# Side-chain swaps in a nanobody against a Listeria receiver domain

The nanobody covers a largely helical surface on the cyclic-phosphate processing Receiver domain-containing protein from Listeria. Two helical stretches and their adjoining loops present hydrophobic side chains alongside several charged ones, mostly acidic.

Target sequence: MNIFIDDLRLAPEKYTHSFLTAESFLCWCEAHDYPTIELLSLDHDLGDEFMNGFELVKQLVELRMPVKRVQFHTDNMLGFKNMYYFLKNAAERGSLPTIESIEKRKIICIDGVESIAPYMVL

Starting nanobody: EVQLVESGGGLVQPGGSLRLSCAASGFTFRLRSMSWVRQAPGKGLEWIGRIHGFGLTDYNPSLESLVTISRDNSKNTLYLQMNSLRAEDTATYYCARATSASSLGIGAFAYWGQGTTVTVSS

Modelled complex:
Amino acid sequence: MNIFIDDLRLAPEKYTHSFLTAESFLCWCEAHDYPTIELLSLDHDLGDEFMNGFELVKQLVELRMPVKRVQFHTDNMLGFKNMYYFLKNAAERGSLPTIESIEKRKIICIDGVESIAPYMVL
Amino acid sequence: EVQLVESGGGLVQPGGSLRLSCAASGFTFRLRSMSWVRQAPGKGLEWIGRIHGFGLTDYNPSLESLVTISRDNSKNTLYLQMNSLRAEDTATYYCARATSASSLGIGAFAYWGQGTTVTVSS
């Protein structure tokens, strides 16, 4: 399952599920008995009333979420650094049992719509 | 086996406060939503609220101003804080877990504690 979390942007086609909030994603995980997530892509800024991306990353660690690849598609560079290093340190301690990679992705604009740059690996 | 053990009940004066605890074992506590339910003498079961593993709470609207549900995942413990207690809050208080995260209503709870009795009296 490829999961996209953003309060404003449309998910690129490769994502199978998208959520406007971190809370709705976490509720979905519980309702489906925490399935293994192949790819999770998230933004830091998800609306003032809701859990931000850093708070979500803390929950991924607390819950020991079975996620393989995490990508950050945020424009918020401080938020990115906070999320990246928190998640990386947790992965090094073994708190993310299925983690394989943690990456940043560039946001691009196509036809006036912001999206995630295509991954260049063939 | 799943076990839920409530504690902290007793006699309290009107206007007083009380915190109940529920010790949980036999399942991965941090991954499961937990609920509090009460039964006043001669009355039916009344759902108080739920807390998700990640900390989001849902309350019975009629009780929302009177109660706070919290959890400590490191101690496998669920809490119910009650304030400004009234005689009508006299009840046996139960912690409960549904059979699945998507289950609704009282009949959906498969795992119950033995309960702890709270008496609000002068």

In the binder's CDR1 loop, R32 forms a salt bridge with target D33, and S33 hydrogen-bonds to target E30. Binder L31 makes a backbone hydrogen bond to target Y34 and rests against Y34 and L63, while binder R30 lies against the like-charged target R64. From CDR2, F54 meets target L26, C27 and Q59.

All structures and outcomes here come from computation, not from an assay. Each step applies several swaps to the incumbent, the best design so far, and they carry forward only if the variant displaces it.

## Step 1: R30S, R32G, S33M and A101V

Predicted binding strength for the R30S, R32G, S33M and A101V variant is lower than for the incumbent. No reliable placement on the target emerges. S30 removes a possible repulsion from target R64, but glycine cannot form the salt bridge to target D33, and methionine lacks the hydroxyl that serine offers target E30. Those losses plausibly outweigh any relief.

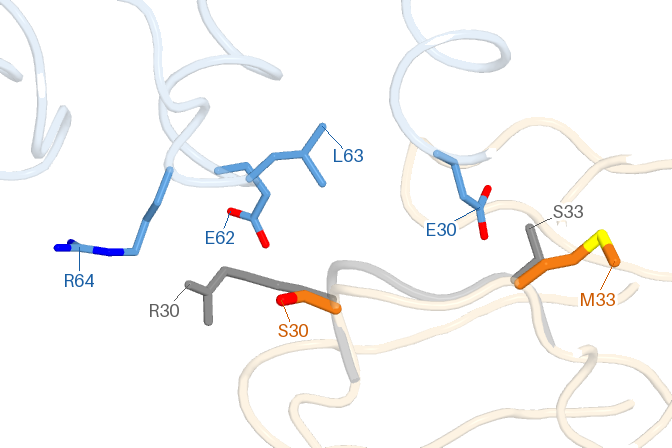
R30S and S33M, laid onto the earlier pose near target E30, E62, L63 and R64, with old side chains gray, new ones orange and target residues blue. The close-ups each come from a single predicted structure, whose polar contacts are dashed; a bond that most other predictions lack is treated as absent in the text.

## Step 2: R30N, L31W and F54D

The binder receives R30N, L31W and F54D, and the computed outcome for binding is a decline. The complex is uncertain, so any explanation rests on the old contacts. Aspartate brings a charge to where phenylalanine covers target L26 and C27, and tryptophan may crowd target Y34 and L63.

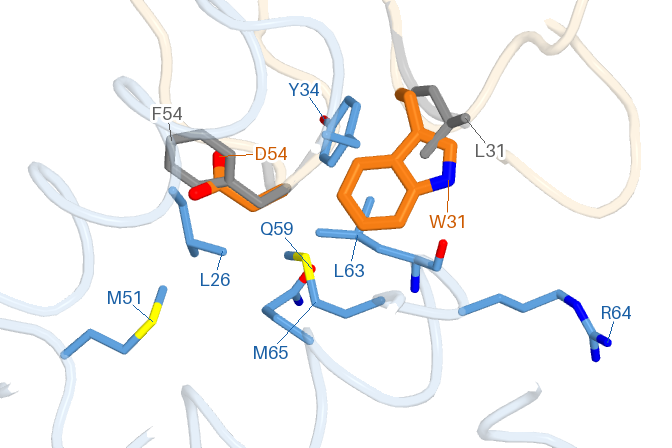
L31W and F54D, overlaid on the earlier pose near target L26, Y34, Q59 and L63.

## Step 3: R30G, L31F, R32K and S33R

If the binder takes on R30G, L31F, R32K and S33R, its engagement with the target is expected to be impaired. Four consecutive contact residues change, and the variant finds no convincing position. Although lysine and arginine complement target D33 and E30 in charge, they may not reproduce the original bonding geometry.

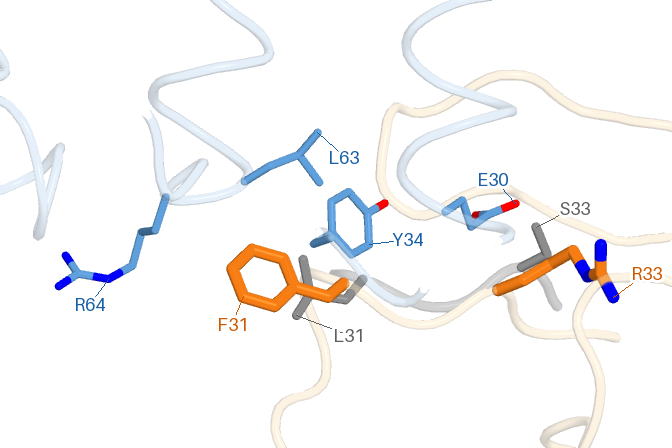
L31F and S33R beside target E30, Y34, L63 and R64.

## Step 4: H52N, G53F, F54I and L56I

The H52N, G53F, F54I and L56I variant is predicted to be a weaker binder than the incumbent. Its placement is unresolved. Isoleucine keeps position 54 hydrophobic but gives up the flat ring lying on target L26 and C27, while a new ring at 53 may be too large beside target L63.

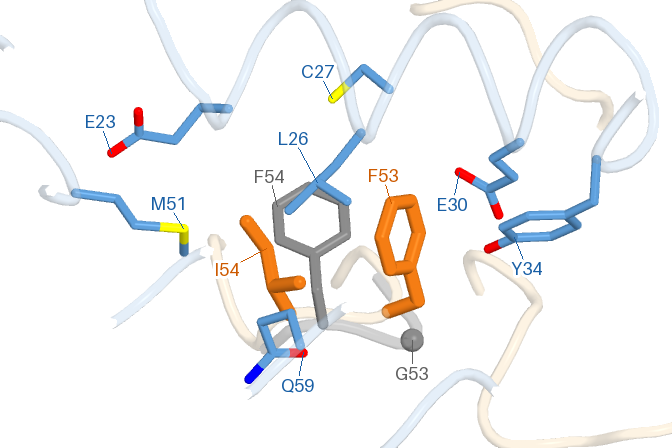
F54I and G53F among target E23, L26, C27, Y34 and Q59.

## Step 5: L31R, R32Y, H52K and A101I

For L31R, R32Y, H52K and A101I, the computed verdict is a loss. There is no dependable structure to read new contacts from. The clearest suspect is R32Y, which removes the charge paired with target D33, though its effect is not isolated.

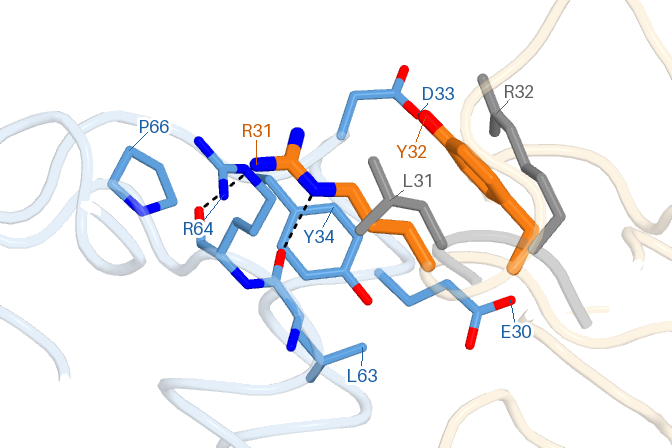
L31R and R32Y near target E30, D33, Y34 and L63.

## Step 6: L31R, H52M and A101D

If L31R, H52M and A101D are introduced, modelled binding stays about the same. R31 keeps the backbone bond and contact with target Y34 and adds hydrogen bonds to the backbone of target L63 and R64. M52 settles against target C27 and E30, which histidine only grazes, while D101 loses a faint contact with target A31. The added contacts bring no net advantage, and the incumbent stays.

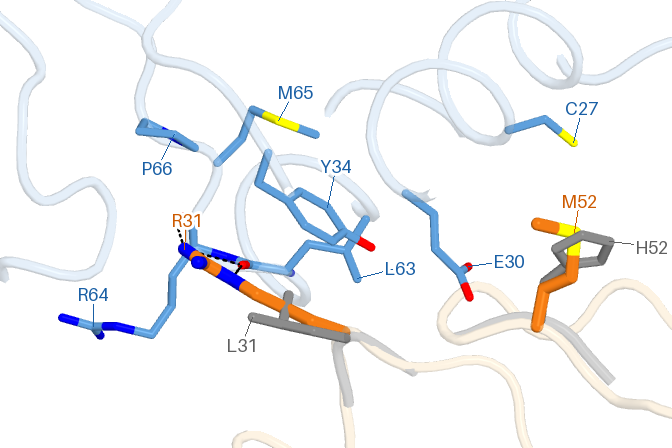
L31R and H52M with target C27, E30, Y34, L63 and R64.

## Step 7: R30L, R32K, F54L and A101G

With R30L, R32K, F54L and A101G, predicted binding strength falls below the incumbent's. The variant cannot be placed with confidence. R32K and F54L look conservative, yet lysine lacks arginine's forked group for pairing with target D33, and leucine offers target L26 and C27 less surface. Either could contribute.

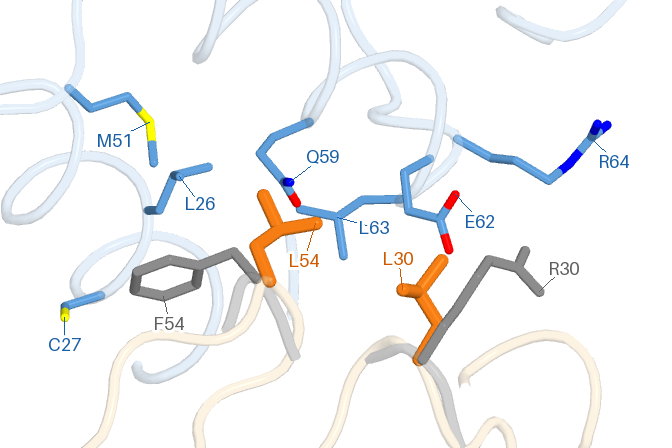
F54L and R30L, superposed on the earlier pose near target L26, C27, Q59 and R64.

## Step 8: L31R and G53T

The binder acquires L31R and G53T, and the predicted outcome for binding is an improvement. R31 again holds target Y34 and bonds to the backbone of target L63 and R64, whose carbonyls suit arginine's hydrogen-bond donors. T53 rests against target L63, which glycine hardly reaches, and binder F54 gains contact with target M51. Since L31R also appears in a losing and a neutral variant, threonine or the pairing may make the difference. Both swaps carry forward.

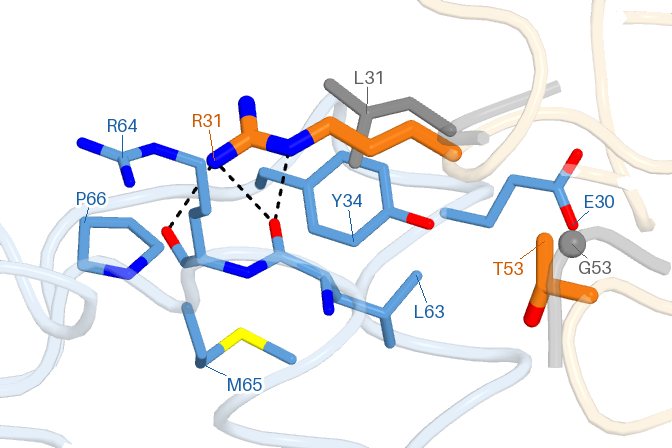
L31R and G53T beside target E30, Y34, L63 and R64.

## Step 9: R31W, R32Y and S33H

If the binder takes on R31W, R32Y and S33H, its modelled engagement is severely impaired. No trustworthy complex results. Three rings replace side chains that bond to the target's L63 and R64 backbone, D33 and E30, probably dismantling much of the polar network of CDR1.

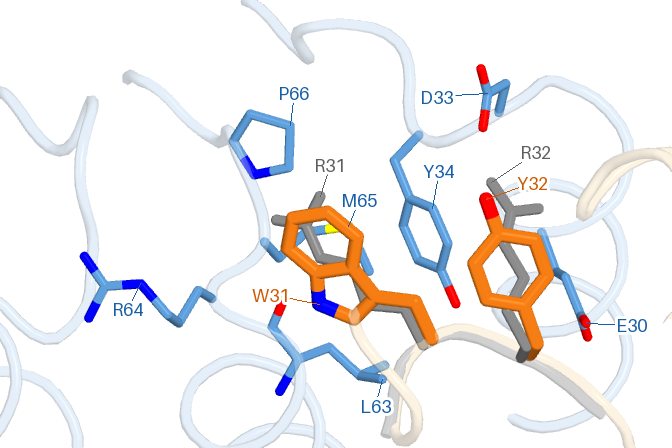
R31W and R32Y, laid onto the earlier pose near target D33, Y34, L63 and R64.

## Step 10: H52D, T57I, A101I and A108G

The H52D, T57I, A101I and A108G variant is predicted to be a far weaker binder than the incumbent. Its position is uncertain, and the old contacts explain little, as binder T57 and A108 have no stable partner on the target. One possibility is that D52 brings a negative charge too near target E30.

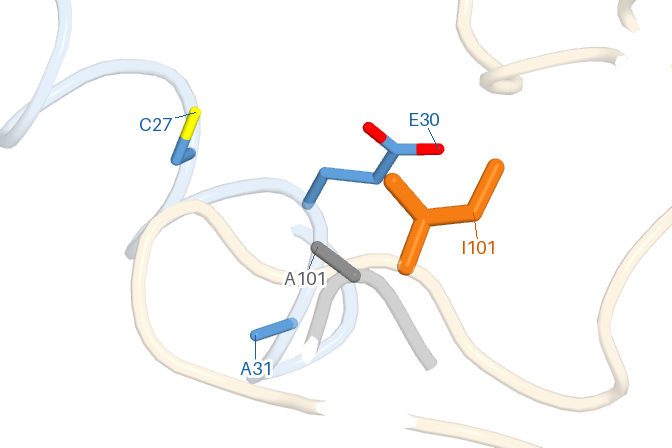
A101I, overlaid on the earlier pose near target C27, E30 and A31.

## Step 11: S100G and S102L

For S100G and S102L, the computed verdict is neutral. Neither of these CDR3 serines touches the target consistently. G100 remains out of contact, while L102 reaches target C27, a reasonable hydrophobic match that is not enough to displace the incumbent.

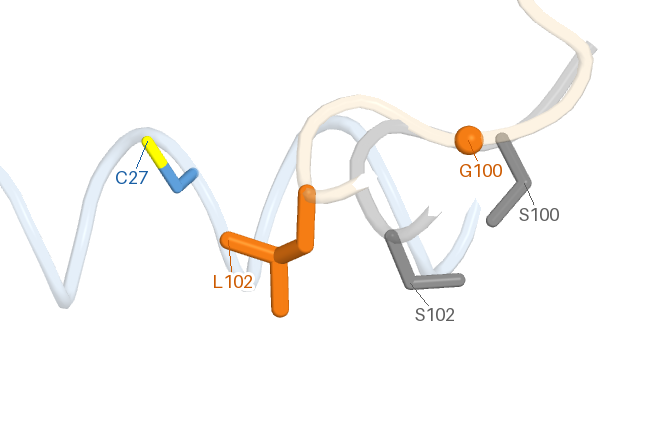
S100G and S102L with target C27.

## Step 12: S100G and A101E

If S100G and A101E are introduced, binding is expected to stay about the same. G100 brushes target E30, A31 and H32, while E101 has only a trace of alanine's contact with target A31. This edge of the interface appears tolerant, and the incumbent stands.

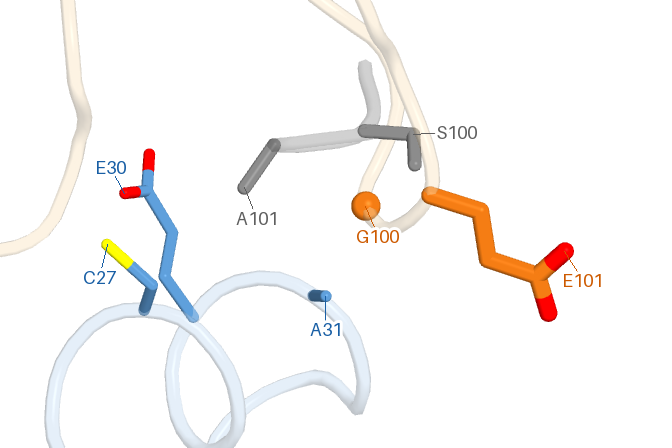
S100G and A101E near target C27, E30 and A31.

## Step 13: R30Q, R32W, S33M and F54Y

Predicted binding strength for the R30Q, R32W, S33M and F54Y variant is far lower than for the incumbent. It has no well-defined placement. The side chains that bond to target D33 and E30 are both gone. Tyrosine's hydroxyl may also fit poorly where F54 sits among target E23, L26, C27, M51 and Q59.

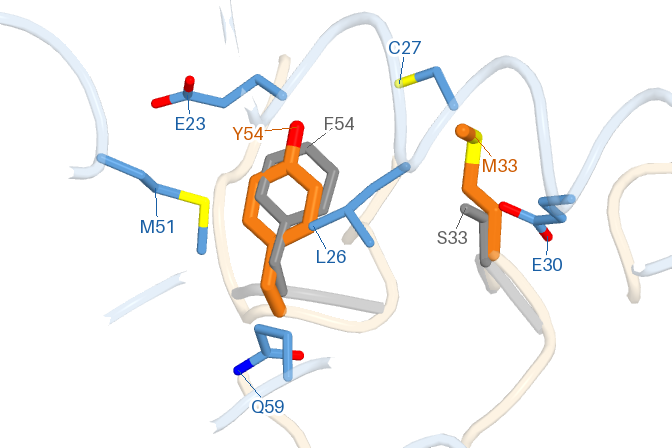
F54Y and S33M, superposed on the earlier pose near target E23, L26, C27, E30, M51 and Q59.

## Step 14: R30K and A101I

The binder receives R30K and A101I, and computed binding shows no real change. Lysine keeps arginine's hydrogen bond to the backbone of target E62, leans on that residue, and avoids the close approach to target R64. I101 meets target A31 more loosely than alanine does. These shifts may cancel or simply matter little, and neither swap is kept.

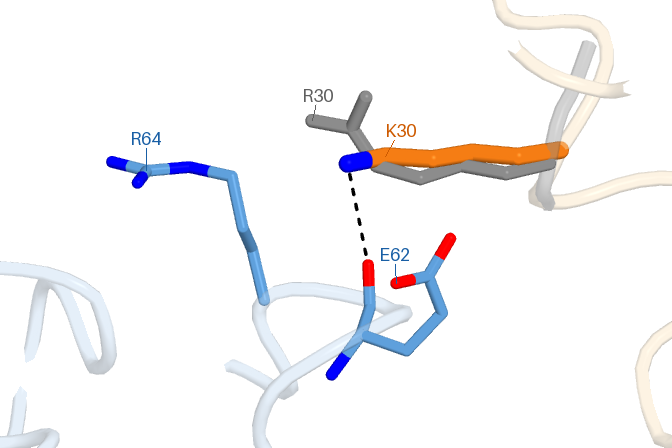
R30K beside target E62 and R64.

## Step 15: H52M, S100G, A108G and F109L

If the binder takes on H52M, S100G, A108G and F109L, its engagement is predicted to be enhanced. The contacts do not explain this. M52, like histidine, only skims target C27, G100 just reaches target E30, and binder positions 108 and 109 still make no lasting contact. A change in the shape or flexibility of CDR3 is conceivable. All four swaps carry forward.

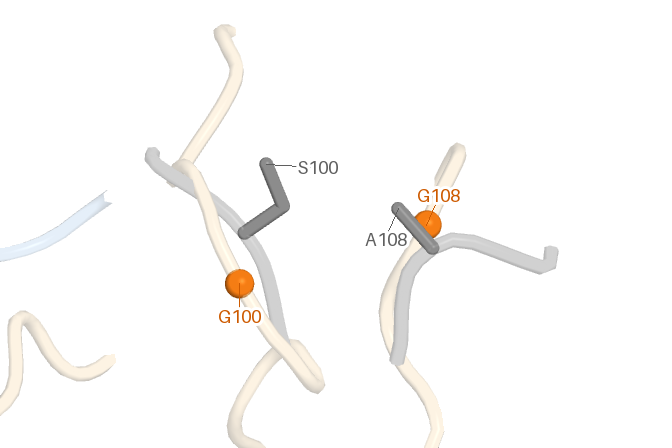
S100G and A108G, with no target residue near enough to be drawn.

## Step 16: A101E, S102L and L104P

The A101E, S102L and L104P variant is modelled as a stronger binder than the incumbent and replaces it. L102 lies against target C27 and E30, where serine has no steady contact. E101 loosens the contact with target A31, and P104, like the leucine it replaces, has no regular partner. S102L and A101E each appear in an earlier neutral variant, so the gain may depend on proline or the previous step's swaps positioning the loop.

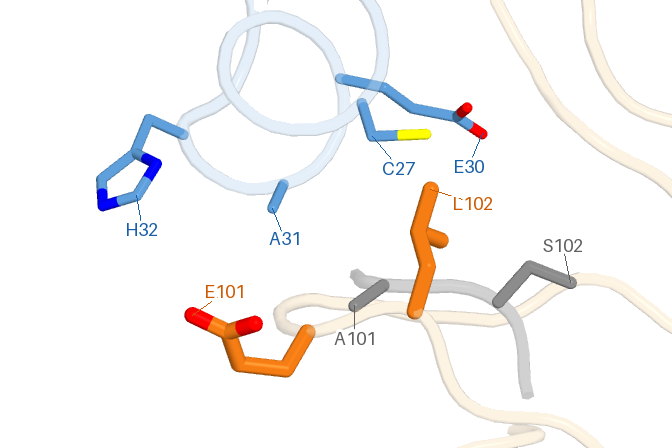
S102L and A101E with target C27, E30, A31 and H32.

## Step 17: R31K, G100R, E101S and L102S

For R31K, G100R, E101S and L102S, the computed verdict is a loss. K31 holds target Y34 and touches L63 but lacks arginine's bonds to the target's L63 and R64 backbone. S102 gives up target C27 and scarcely meets E30, while S101 still only grazes target A31. New contacts from R100 to target A31 and D33 apparently fail to compensate.

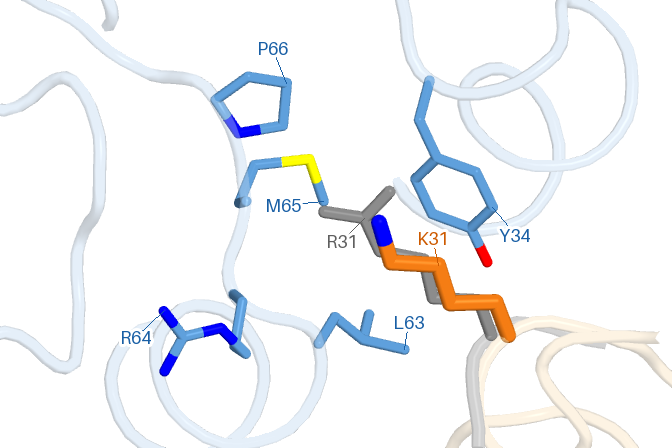
R31K near target Y34, L63, R64, M65 and P66.

## The resulting design

The best design overall comes from step 16 and carries L31R, H52M, G53T, S100G, A101E, S102L, L104P, A108G and F109L. Its predicted binding is far better than the starting nanobody's, although the modelled interface is only moderately confident.

Final nanobody: EVQLVESGGGLVQPGGSLRLSCAASGFTFRRRSMSWVRQAPGKGLEWIGRIMTFGLTDYNPSLESLVTISRDNSKNTLYLQMNSLRAEDTATYYCARATGELSPGIGGLAYWGQGTTVTVSS

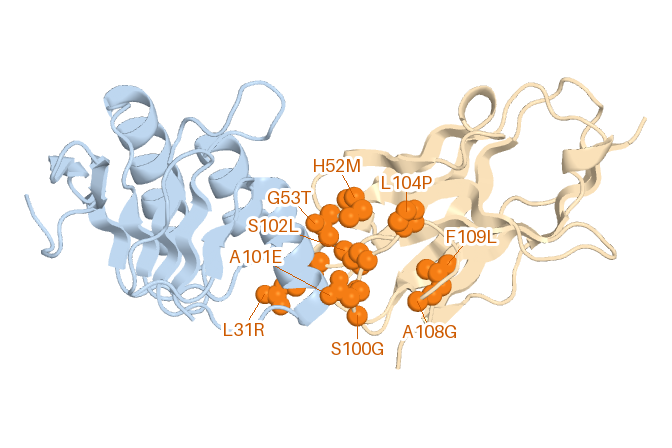
The final complex, with the target pale blue, the binder pale orange and side chains that differ from the start as orange spheres.

## What this target wants from a binder

The predictions favor a polar CDR1: arginine at 31 for target Y34 and the L63 and R64 backbone, arginine at 32 for target D33, and a small serine at 33 for target E30. Position 30 accepts arginine or lysine to bond with the backbone of target E62, a residue that the binder's framework N73 also engages.

Beside this network they favor close nonpolar contact: a compact threonine at 53 against target L63, phenylalanine at 54 in the patch around target L26, C27 and M51, and leucine at 102 over target C27 and E30, the last apparently depending on the surrounding loop. Binder position 101 tolerates varied side chains.

The predictions disfavor aromatic rings at binder positions 31 and 32, and every variant that replaces R32, S33 or F54 fares worse. Because these swaps always come in groups, their separate costs are unknown, but the safest course is to preserve those three residues and build contacts around them.